User: An arginine in a target loop pairs its backbone with a nanobody's CDR3 while lying close to one of the nanobody's own arginines. The target is gamma interferon inducible lysosomal thiol reductase (GILT) from Agaricomycetes.

Target: MYLPLLTLLFVLVSASPHVPLVDQTASDRTFDSRVPVQLGVMSKCPDALLCESTFNEVLGKVGDKMDLSLVYVAKFDESEPDFGGIICKHGAEECAGNVQQLCIAKYASPDQWWNFVQCQNFEGTAQIGKPSVALKCAEAAQIDWNASGAGQCAGEDGSGKEDEGVDLLRKSVRLAHDLEVTKSCTIIINSRRVCVHDGTWKECEGGHTVNDFVRQINDEYDRLNSFRG

Starting nanobody: EVQLLESGGGEVQPGGSLRLSCAASGFTLGTQVMSWYRQAPGKQREWVSVIRFNFREEYAESVKGRFTISRDNAKNTLYLQMSSLRAEDTAVYYCVRFRGSGSPDNEDNVDYWGQGTLVTVKP

This is the structural model for those sequences.
Amino acid sequence: MYLPLLTLLFVLVSASPHVPLVDQTASDRTFDSRVPVQLGVMSKCPDALLCESTFNEVLGKVGDKMDLSLVYVAKFDESEPDFGGIICKHGAEECAGNVQQLCIAKYASPDQWWNFVQCQNFEGTAQIGKPSVALKCAEAAQIDWNASGAGQCAGEDGSGKEDEGVDLLRKSVRLAHDLEVTKSCTIIINSRRVCVHDGTWKECEGGHTVNDFVRQINDEYDRLNSFRG
Amino acid sequence: EVQLLESGGGEVQPGGSLRLSCAASGFTLGTQVMSWYRQAPGKQREWVSVIRFNFREEYAESVKGRFTISRDNAKNTLYLQMSSLRAEDTAVYYCVRFRGSGSPDNEDNVDYWGQGTLVTVKP
């Protein structure tokens, strides 16, 4: 899903022989603060897939102004022997899916990470977390599972049970708790909960359309960058 | 009130190791982009390392392979493990918090600076 014909036409049109003025707005944005955005999710949750589909469109409009990440909702139970004592609502496969996504987020580029997540979501909630699906989606996202470090993190077979990946899961679940996120999906823009999708859209005072989220991100971007001295 | 309190600095021989700590208060450290900067005598401040929301760690080229950034969200503490120290690592080391996300080597992205801790690597 890359820049289509329009980008090629723009490049040809902008190739003026006059003075090669580089687009200064692109250079200026390299130094701007981007808006942190977290989606509080469970990897097998239908509400999470919906929010991620919504934010796929938001990324297409204001991705250069935002820094998207996923934080994972689950429970600690120190008596649980698997996944570092994390209990995932949709079972062990969800914990594995969460670990797979966390390891890819750490070791792959942002575009590769998001393509990996979208690939898993296209397979459907019943498939997310299966080791074979993780390896398939890494290949589809052009991620070398082992050479990238993701395999050491999540298991060479994609199991999601290796110590590094389990530690990331524990840290992410604590982060979700610190953000006061209890429901998949919860949308956090610059540390403020702005919306929840739990069967239906709830607590979305600023609206819940793609354009509503784009507006809220633009507003925060302007605020973050208006205080530069 | 936001505070960042560094500790763990001191004198060390070349090739030695130190671990810097940064205790955060007034905010939840894990919800922010956190970084280390340093300033050698007579030089500009320079970025050292950053840890982001997706747990990605980034390092200045001069410290890659020798320094490791980490955080313990339960203790609200950021760390910098330094090994194979060299004379050119002598500097005041600052724990910093970013106002949002962005390029780690742009000081305009920093909204809070710690007081700093001195690391001296003997010549």
């Amino acid at each position: 899903m890359y820049l289509p014909l329009l980008t090629l036409l723009f490049v040809l049109v902008s190739a003026s022989p006059h003075v090669p003025l580089v687009d200064q707005t692109a250079s200026d944005r390299t130094f701007d603060s981007r808006v942190p955005v977290q989606l509080g999710v469970m990897s097998k949750c239908p509400d999470a897939l919906l929010c991620e589909s919504t934010f796929n469109e938001v990324l297409g409009k204001v991705g250069d102004k935002m820094d998207l990440s996923l934080v994972y909702v689950a429970k600690f139970d120190e008596s649980e022997p698997d996944f570092g004592g994390i209990i995932c609502k949709h079972g062990a496969e969800e914990c594995a899916g969460n670990v797979q996504q966390l390891c890819i987020a750490k070791y792959a580029s942002p575009d590769q990470w998001w393509n990996f997540v979208q690939c898993q979501n296209f397979e459907g909630t019943a498939q997310i977390g299966k080791p074979s699906v993780a390896l398939k989606c890494a290949e589809a996202a052009q991620i070398d599972w082992n050479a990238s470090g993701a395999g050491q993190c999540a298991g060479e077979d994609g199991s999601g049970k290796e110590d590094e990946g389990v530690d990331l899961l524990r840290k992410s679940v604590r982060l979700a708790h610190d953000l006061e996120v209890t429901k998949s999906c919860t949308i956090i823009i610059n540390s403020r909960r702005v919306c929840v999708h739990d069967g239906t859209w709830k607590e979305c005072e600023g609206g819940h359309t793609v354009n509503d989220f784009v507006r809220q991100i633009n507003d925060e971007y302007d605020r973050l960058n208006s205080f530069r001295g | 009130e936001v505070q960042l309190l560094e500790s763990g600095g001191g004198e060390v021989q070349p090739g030695g190791s130190l671990r810097l700590s940064c205790a955060a208060s007034g905010f939840t450290l894990g919800t922010q982009v956190m970084s280390w900067y340093r300033q050698a005598p007579g030089k500009q401040r320079e970025w050292v390392s950053v840890i982001r929301f997706n747990f990605r760690e980034e390092y200045a080229e001069s410290v890659k392979g020798r320094f490791t950034i980490s955080r313990d969200n339960a203790k609200n503490t950021l760390y910098l493990q330094m090994s194979s120290l060299r004379a050119e690592d002598t500097a005041v080391y600052y724990c910093v918090r970013f106002r949002g996300s962005g390029s780690p080597d742009n000081e305009d992205n920093v909204d809070y600076w710690g007081q700093g801790t001195l690391v001296t690597v003997k010549p």

How are the variants compared?

Advisor: Each step is judged against the reference, the best design so far. Every structure and binding effect here is computed, not measured. Numbering runs sequentially along each chain and follows no antibody scheme.

User: Binder Ser101 makes that backbone bond to target Arg34 and also hydrogen-bonds to target Asp67. What does S101V do?

Advisor: Predicted affinity falls sharply. Valine keeps the backbone pairing but cannot hydrogen-bond to Asp67, which suggests that a small hydroxyl side chain matters here.

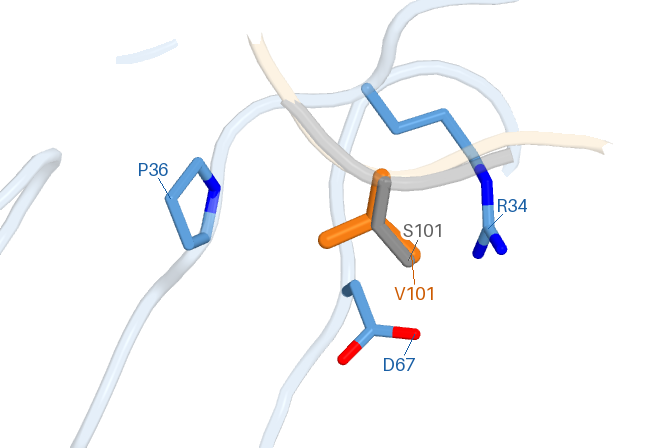
S101V near target Arg34, Pro36 and Asp67, with the old binder laid onto the new pose, the old side chain gray, the new one orange and target residues blue. The close-ups each come from a single predicted structure, whose polar contacts are dashed; the description keeps to bonds found in a majority of the models.

User: Next door, binder Gly100 grazes target Ser33, Arg34, Pro36 and Leu224. What about G100D?

Advisor: The modelled interface deteriorates severely, and the binder has no reliable placement. The loop may need glycine's small size or backbone freedom.

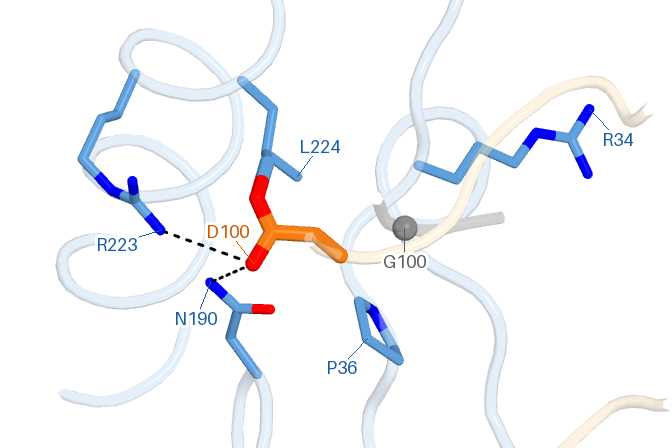
G100D with target Arg34, Pro36, Asn190, Arg223 and Leu224.

User: Binder Arg99 rests against target Ser33 and Leu224. How does R99Y fare?

Advisor: Predicted affinity falls steeply. The pose is too uncertain to read contacts from, though a rigid ring may fit poorly where a flexible, charged chain lies.

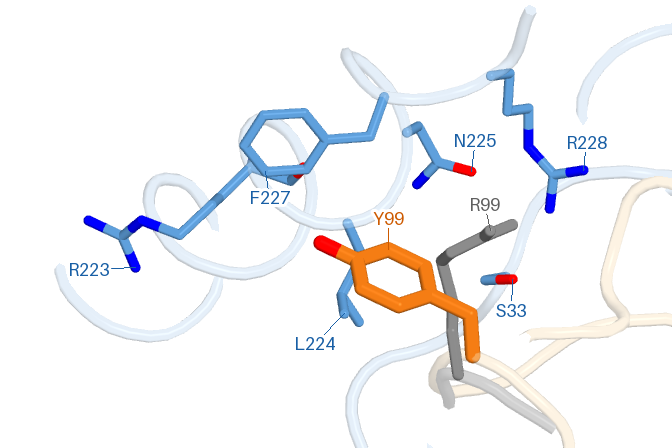
R99Y laid onto the earlier pose, near target Ser33, Leu224 and Arg228.

User: In CDR1, Thr28 leans on Asp178 of a target helix. What follows from T28I?

Advisor: The modelled interface improves, and this variant becomes the reference. Isoleucine only brushes target Leu175 and Asp178. Farther away, binder Ser103 gains hydrogen bonds to target Asp32, and binder Asn106 switches from the backbone of target Phe31 to that of Thr30, so the benefit may be indirect.

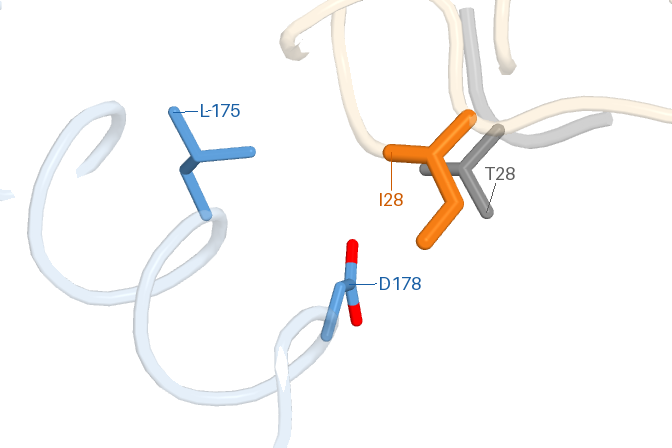
T28I beside target Leu175 and Asp178.

User: Binder Gly102 skims target Asp32, Ser33 and Arg34. And G102N?

Advisor: Predicted affinity falls. Asparagine touches the same residues just as lightly, while binder Asn106 loses its bond to target Thr30. A side chain here probably disturbs CDR3's shape.

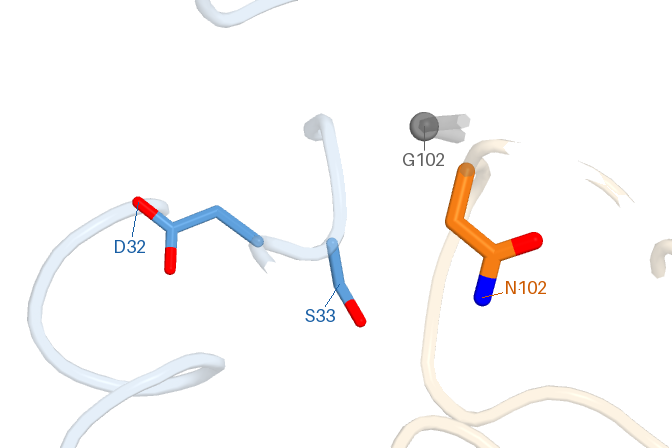
G102N beside target Asp32 and Ser33.

User: In CDR2, Asn54 sits against target Ala105. What happens with N54D?

Advisor: There is a large fall in predicted affinity. Aspartate contacts target Ser69 instead. Trading a neutral amide for a charge may be costly where water is partly excluded, but the contacts alone don't explain so large a loss.

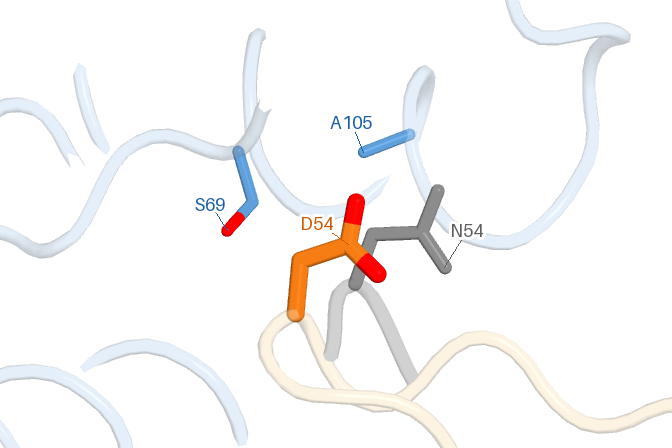
N54D with target Ser69 and Ala105.

User: Binder Phe55 nestles against Leu102, Leu168 and Lys171 on the target's helices. How does the replacement F55M do?

Advisor: The modelled interface deteriorates. Methionine keeps Leu168 and Lys171 and reaches target Ser172, but loses Leu102. The broad ring seems better at spanning this patch.

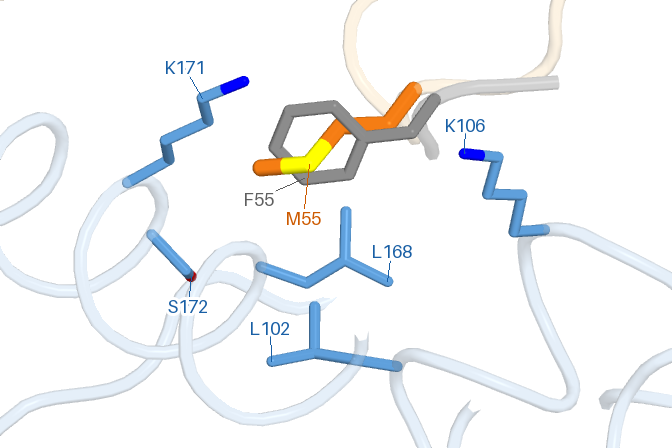
F55M among target Leu102, Leu168, Lys171 and Ser172.

User: Back at binder Gly100, lightly touching the target's Arg34 loop and Leu224, what does G100Y give?

Advisor: Predicted affinity falls a long way, and no dependable pose emerges. With both an acid and an aromatic doing poorly, lack of room or a need for glycine's flexibility is a likelier cause than charge.

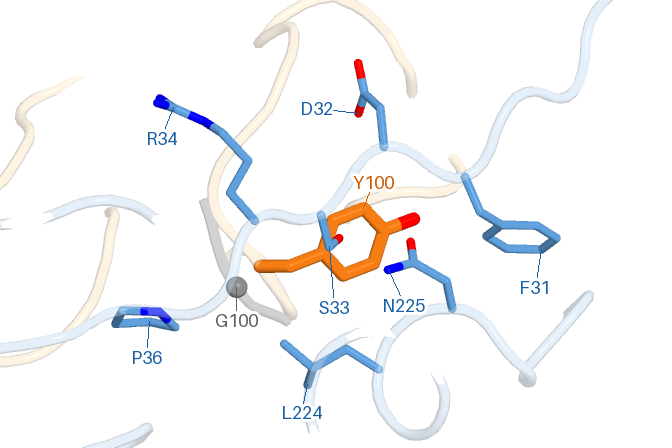
G100Y laid onto the earlier pose, near target Ser33, Arg34, Pro36 and Leu224.

User: What if S101E replaces the binder serine bonded to target Asp67?

Advisor: The modelled interface deteriorates greatly. The backbone bond to target Arg34 survives, but glutamate puts a negative charge beside Asp67 and loses that hydrogen bond. Repulsion and extra bulk probably both contribute.

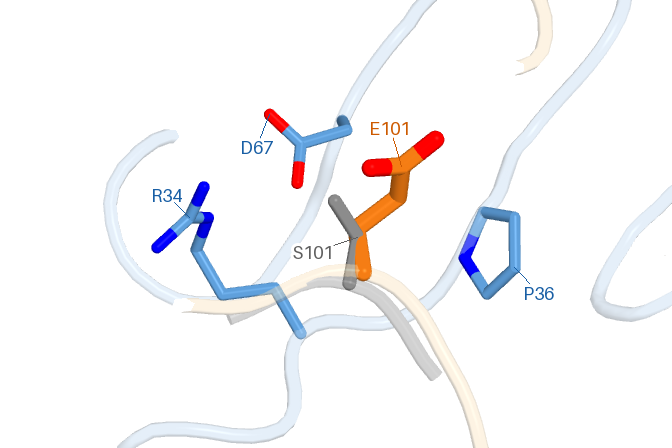
S101E with target Arg34, Pro36 and Asp67.

User: Binder Phe53 lies against Pro36 and Asp67 on the target's strands. What comes of F53H?

Advisor: Predicted affinity rises, so F53H joins T28I in the reference. Histidine keeps the Pro36 contact and no longer presses on Asp67. A smaller, polar ring plausibly suits the neighbourhood of that carboxylate.

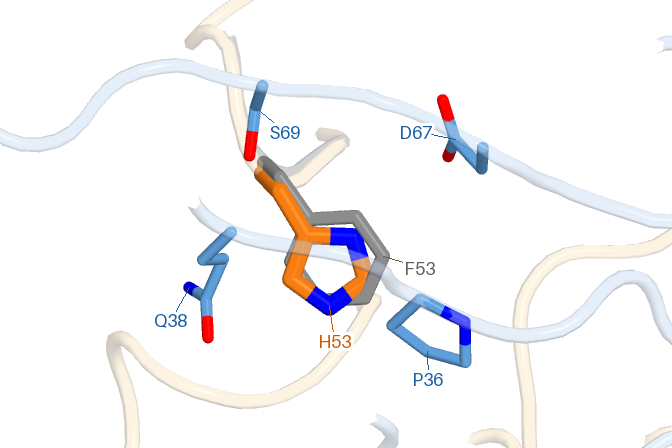
F53H with target Pro36, Gln38, Asp67 and Ser69.

User: Binder Ser101 still bonds to target Arg34 and Asp67. What about S101Y?

Advisor: The modelled interface deteriorates drastically, leaving the binder's position uncertain. Tyrosine has a hydroxyl, but its ring presumably carries it too far out and crowds the site.

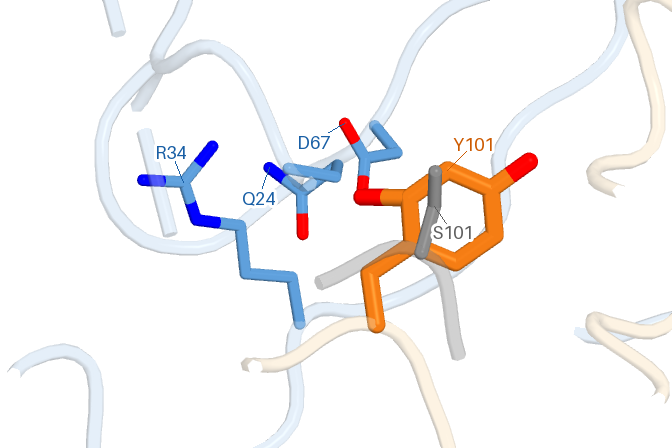
S101Y with target Gln24, Arg34 and Asp67.

User: And F55L, at the binder ring that spans target Leu102, Leu168 and Lys171?

Advisor: Predicted affinity falls. Leucine touches target Lys171 and Leu175, giving up Leu102 and Leu168, and the salt bridge from binder Glu57 to target Lys106 disappears. As with methionine, hydrophobicity alone appears insufficient.

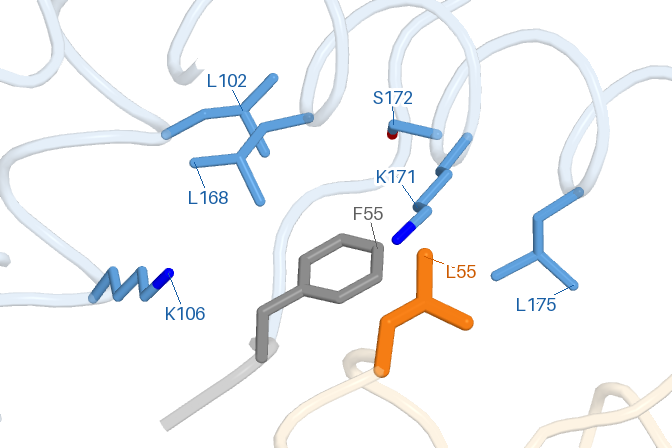
F55L among target Leu102, Lys106, Leu168, Lys171 and Leu175.

User: Binder Gly102 has only glancing contact with target Asp32 through Arg34. What does G102Y do?

Advisor: The modelled interface deteriorates badly. Tyrosine merely grazes target Phe31, Asp32 and Ser33, the pose shifts, and binder Phe55 loses target Leu102. The ring seems to displace the binder, at greater cost than the smaller asparagine.

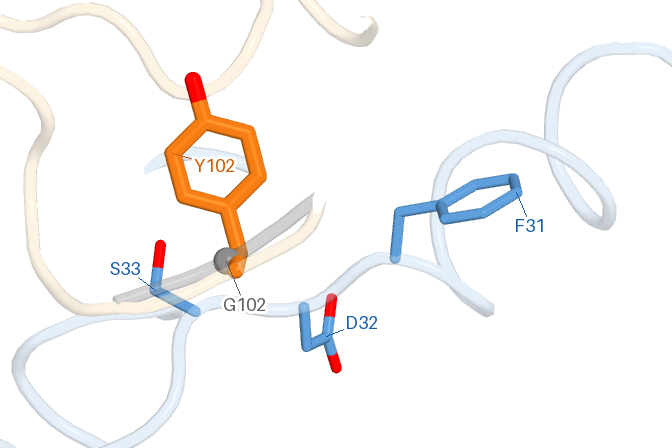
G102Y beside target Phe31, Asp32 and Ser33.

User: S101Q puts an amide where the binder's serine meets target Asp67. How does that compare?

Advisor: Predicted affinity falls heavily, even though glutamine bonds to both Asp67 and the backbone of target Arg34. Elsewhere, binder Phe55 loses target Leu102, and binder Arg56 loses its bond to target Ala105. Accommodating the longer chain may pull CDR2 out of place.

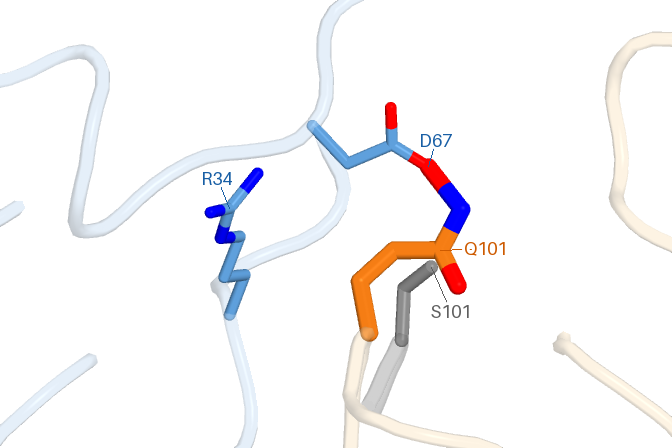
S101Q with target Arg34 and Asp67.

User: What about S101T, at that same contact with target Arg34 and Asp67?

Advisor: The modelled interface deteriorates, though less than with the other replacements here. Threonine keeps the backbone pairing and the Asp67 bond, yet binder Phe55 again loses target Leu102. Even an extra methyl group appears awkward.

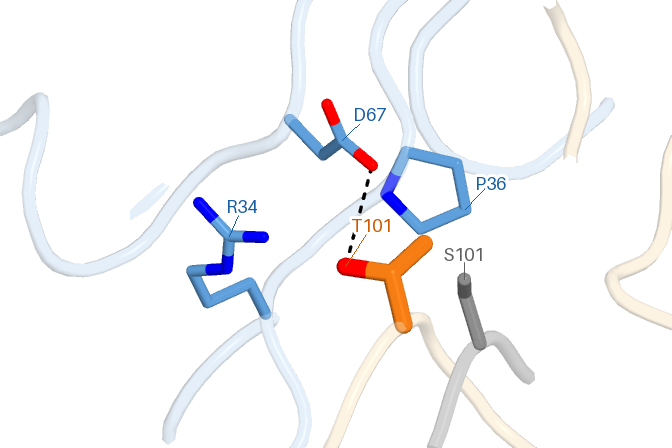
S101T with target Arg34, Pro36 and Asp67.

User: Binder Gly30, in CDR1, lightly touches target Gln38 and Leu175. How does the step to G30A go?

Advisor: Predicted affinity falls. Alanine retains only the faint Leu175 contact. That small change explains little, though the loop may prefer glycine's flexibility.

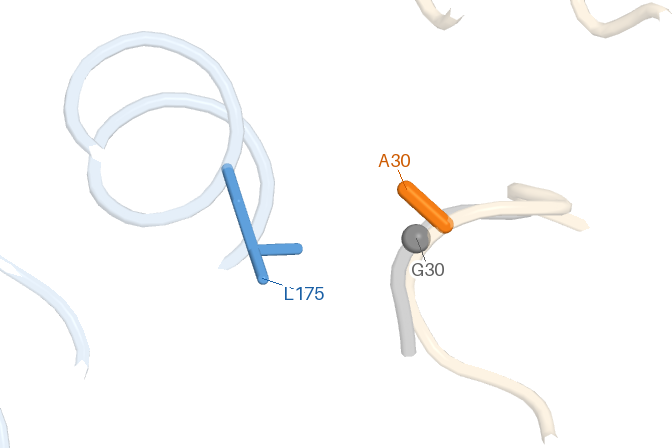
G30A beside target Leu175.

User: Binder Thr31 rests on target Leu179. What is the effect of T31A?

Advisor: The modelled interface improves, and the reference takes on T31A. Alanine sits lightly among target Gln38, Leu175, Leu179 and Ser191, while binder Ile28 now reaches Leu179. The smaller residue may let isoleucine settle against the helix.

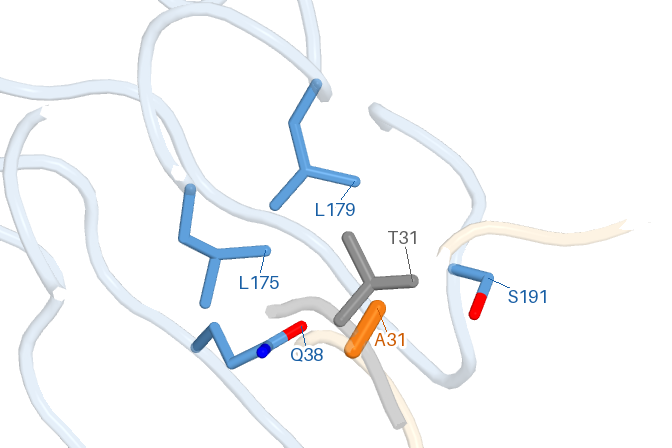
T31A among target Gln38, Leu175, Leu179 and Ser191.

User: Which design ranks highest overall?

Advisor: The one carrying T28I, T31A and F53H, whose predicted affinity is far above the start's and whose interface is modelled with confidence.

Its sequence: EVQLLESGGGEVQPGGSLRLSCAASGFILGAQVMSWYRQAPGKQREWVSVIRHNFREEYAESVKGRFTISRDNAKNTLYLQMSSLRAEDTAVYYCVRFRGSGSPDNEDNVDYWGQGTLVTVKP

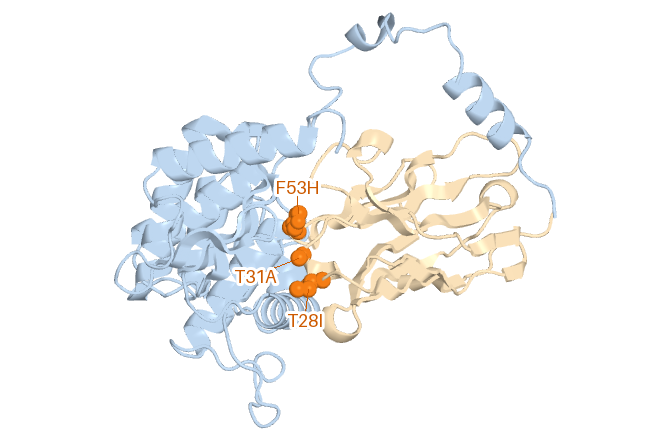
The whole final complex, with the target pale blue, the binder pale orange and the side chains that differ from the start as orange spheres.

User: What does this target want from a binder?

Advisor: The predictions favor a slim CDR3 along the target's Arg34 loop. Binder Ser101 pairs with that backbone and bonds to target Asp67, with glycines on both sides and binder Arg99 against target Leu224. Binder Ser103, Asn106 and Asn109 add hydrogen bonds to the loop, though no replacement tests them.

In CDR2, they favor histidine at 53 against target Pro36, neutral asparagine at 54, and phenylalanine at 55 across target Leu102, Leu168 and Lys171. In CDR1, they favor hydrophobic isoleucine at 28 by target Asp178 and Leu179, glycine at 30 and a small alanine at 31.

They count against added bulk at binder positions 100 to 102, acids at 54, 100 or 101, tyrosine at 99, and trading the ring at 55 for leucine or methionine.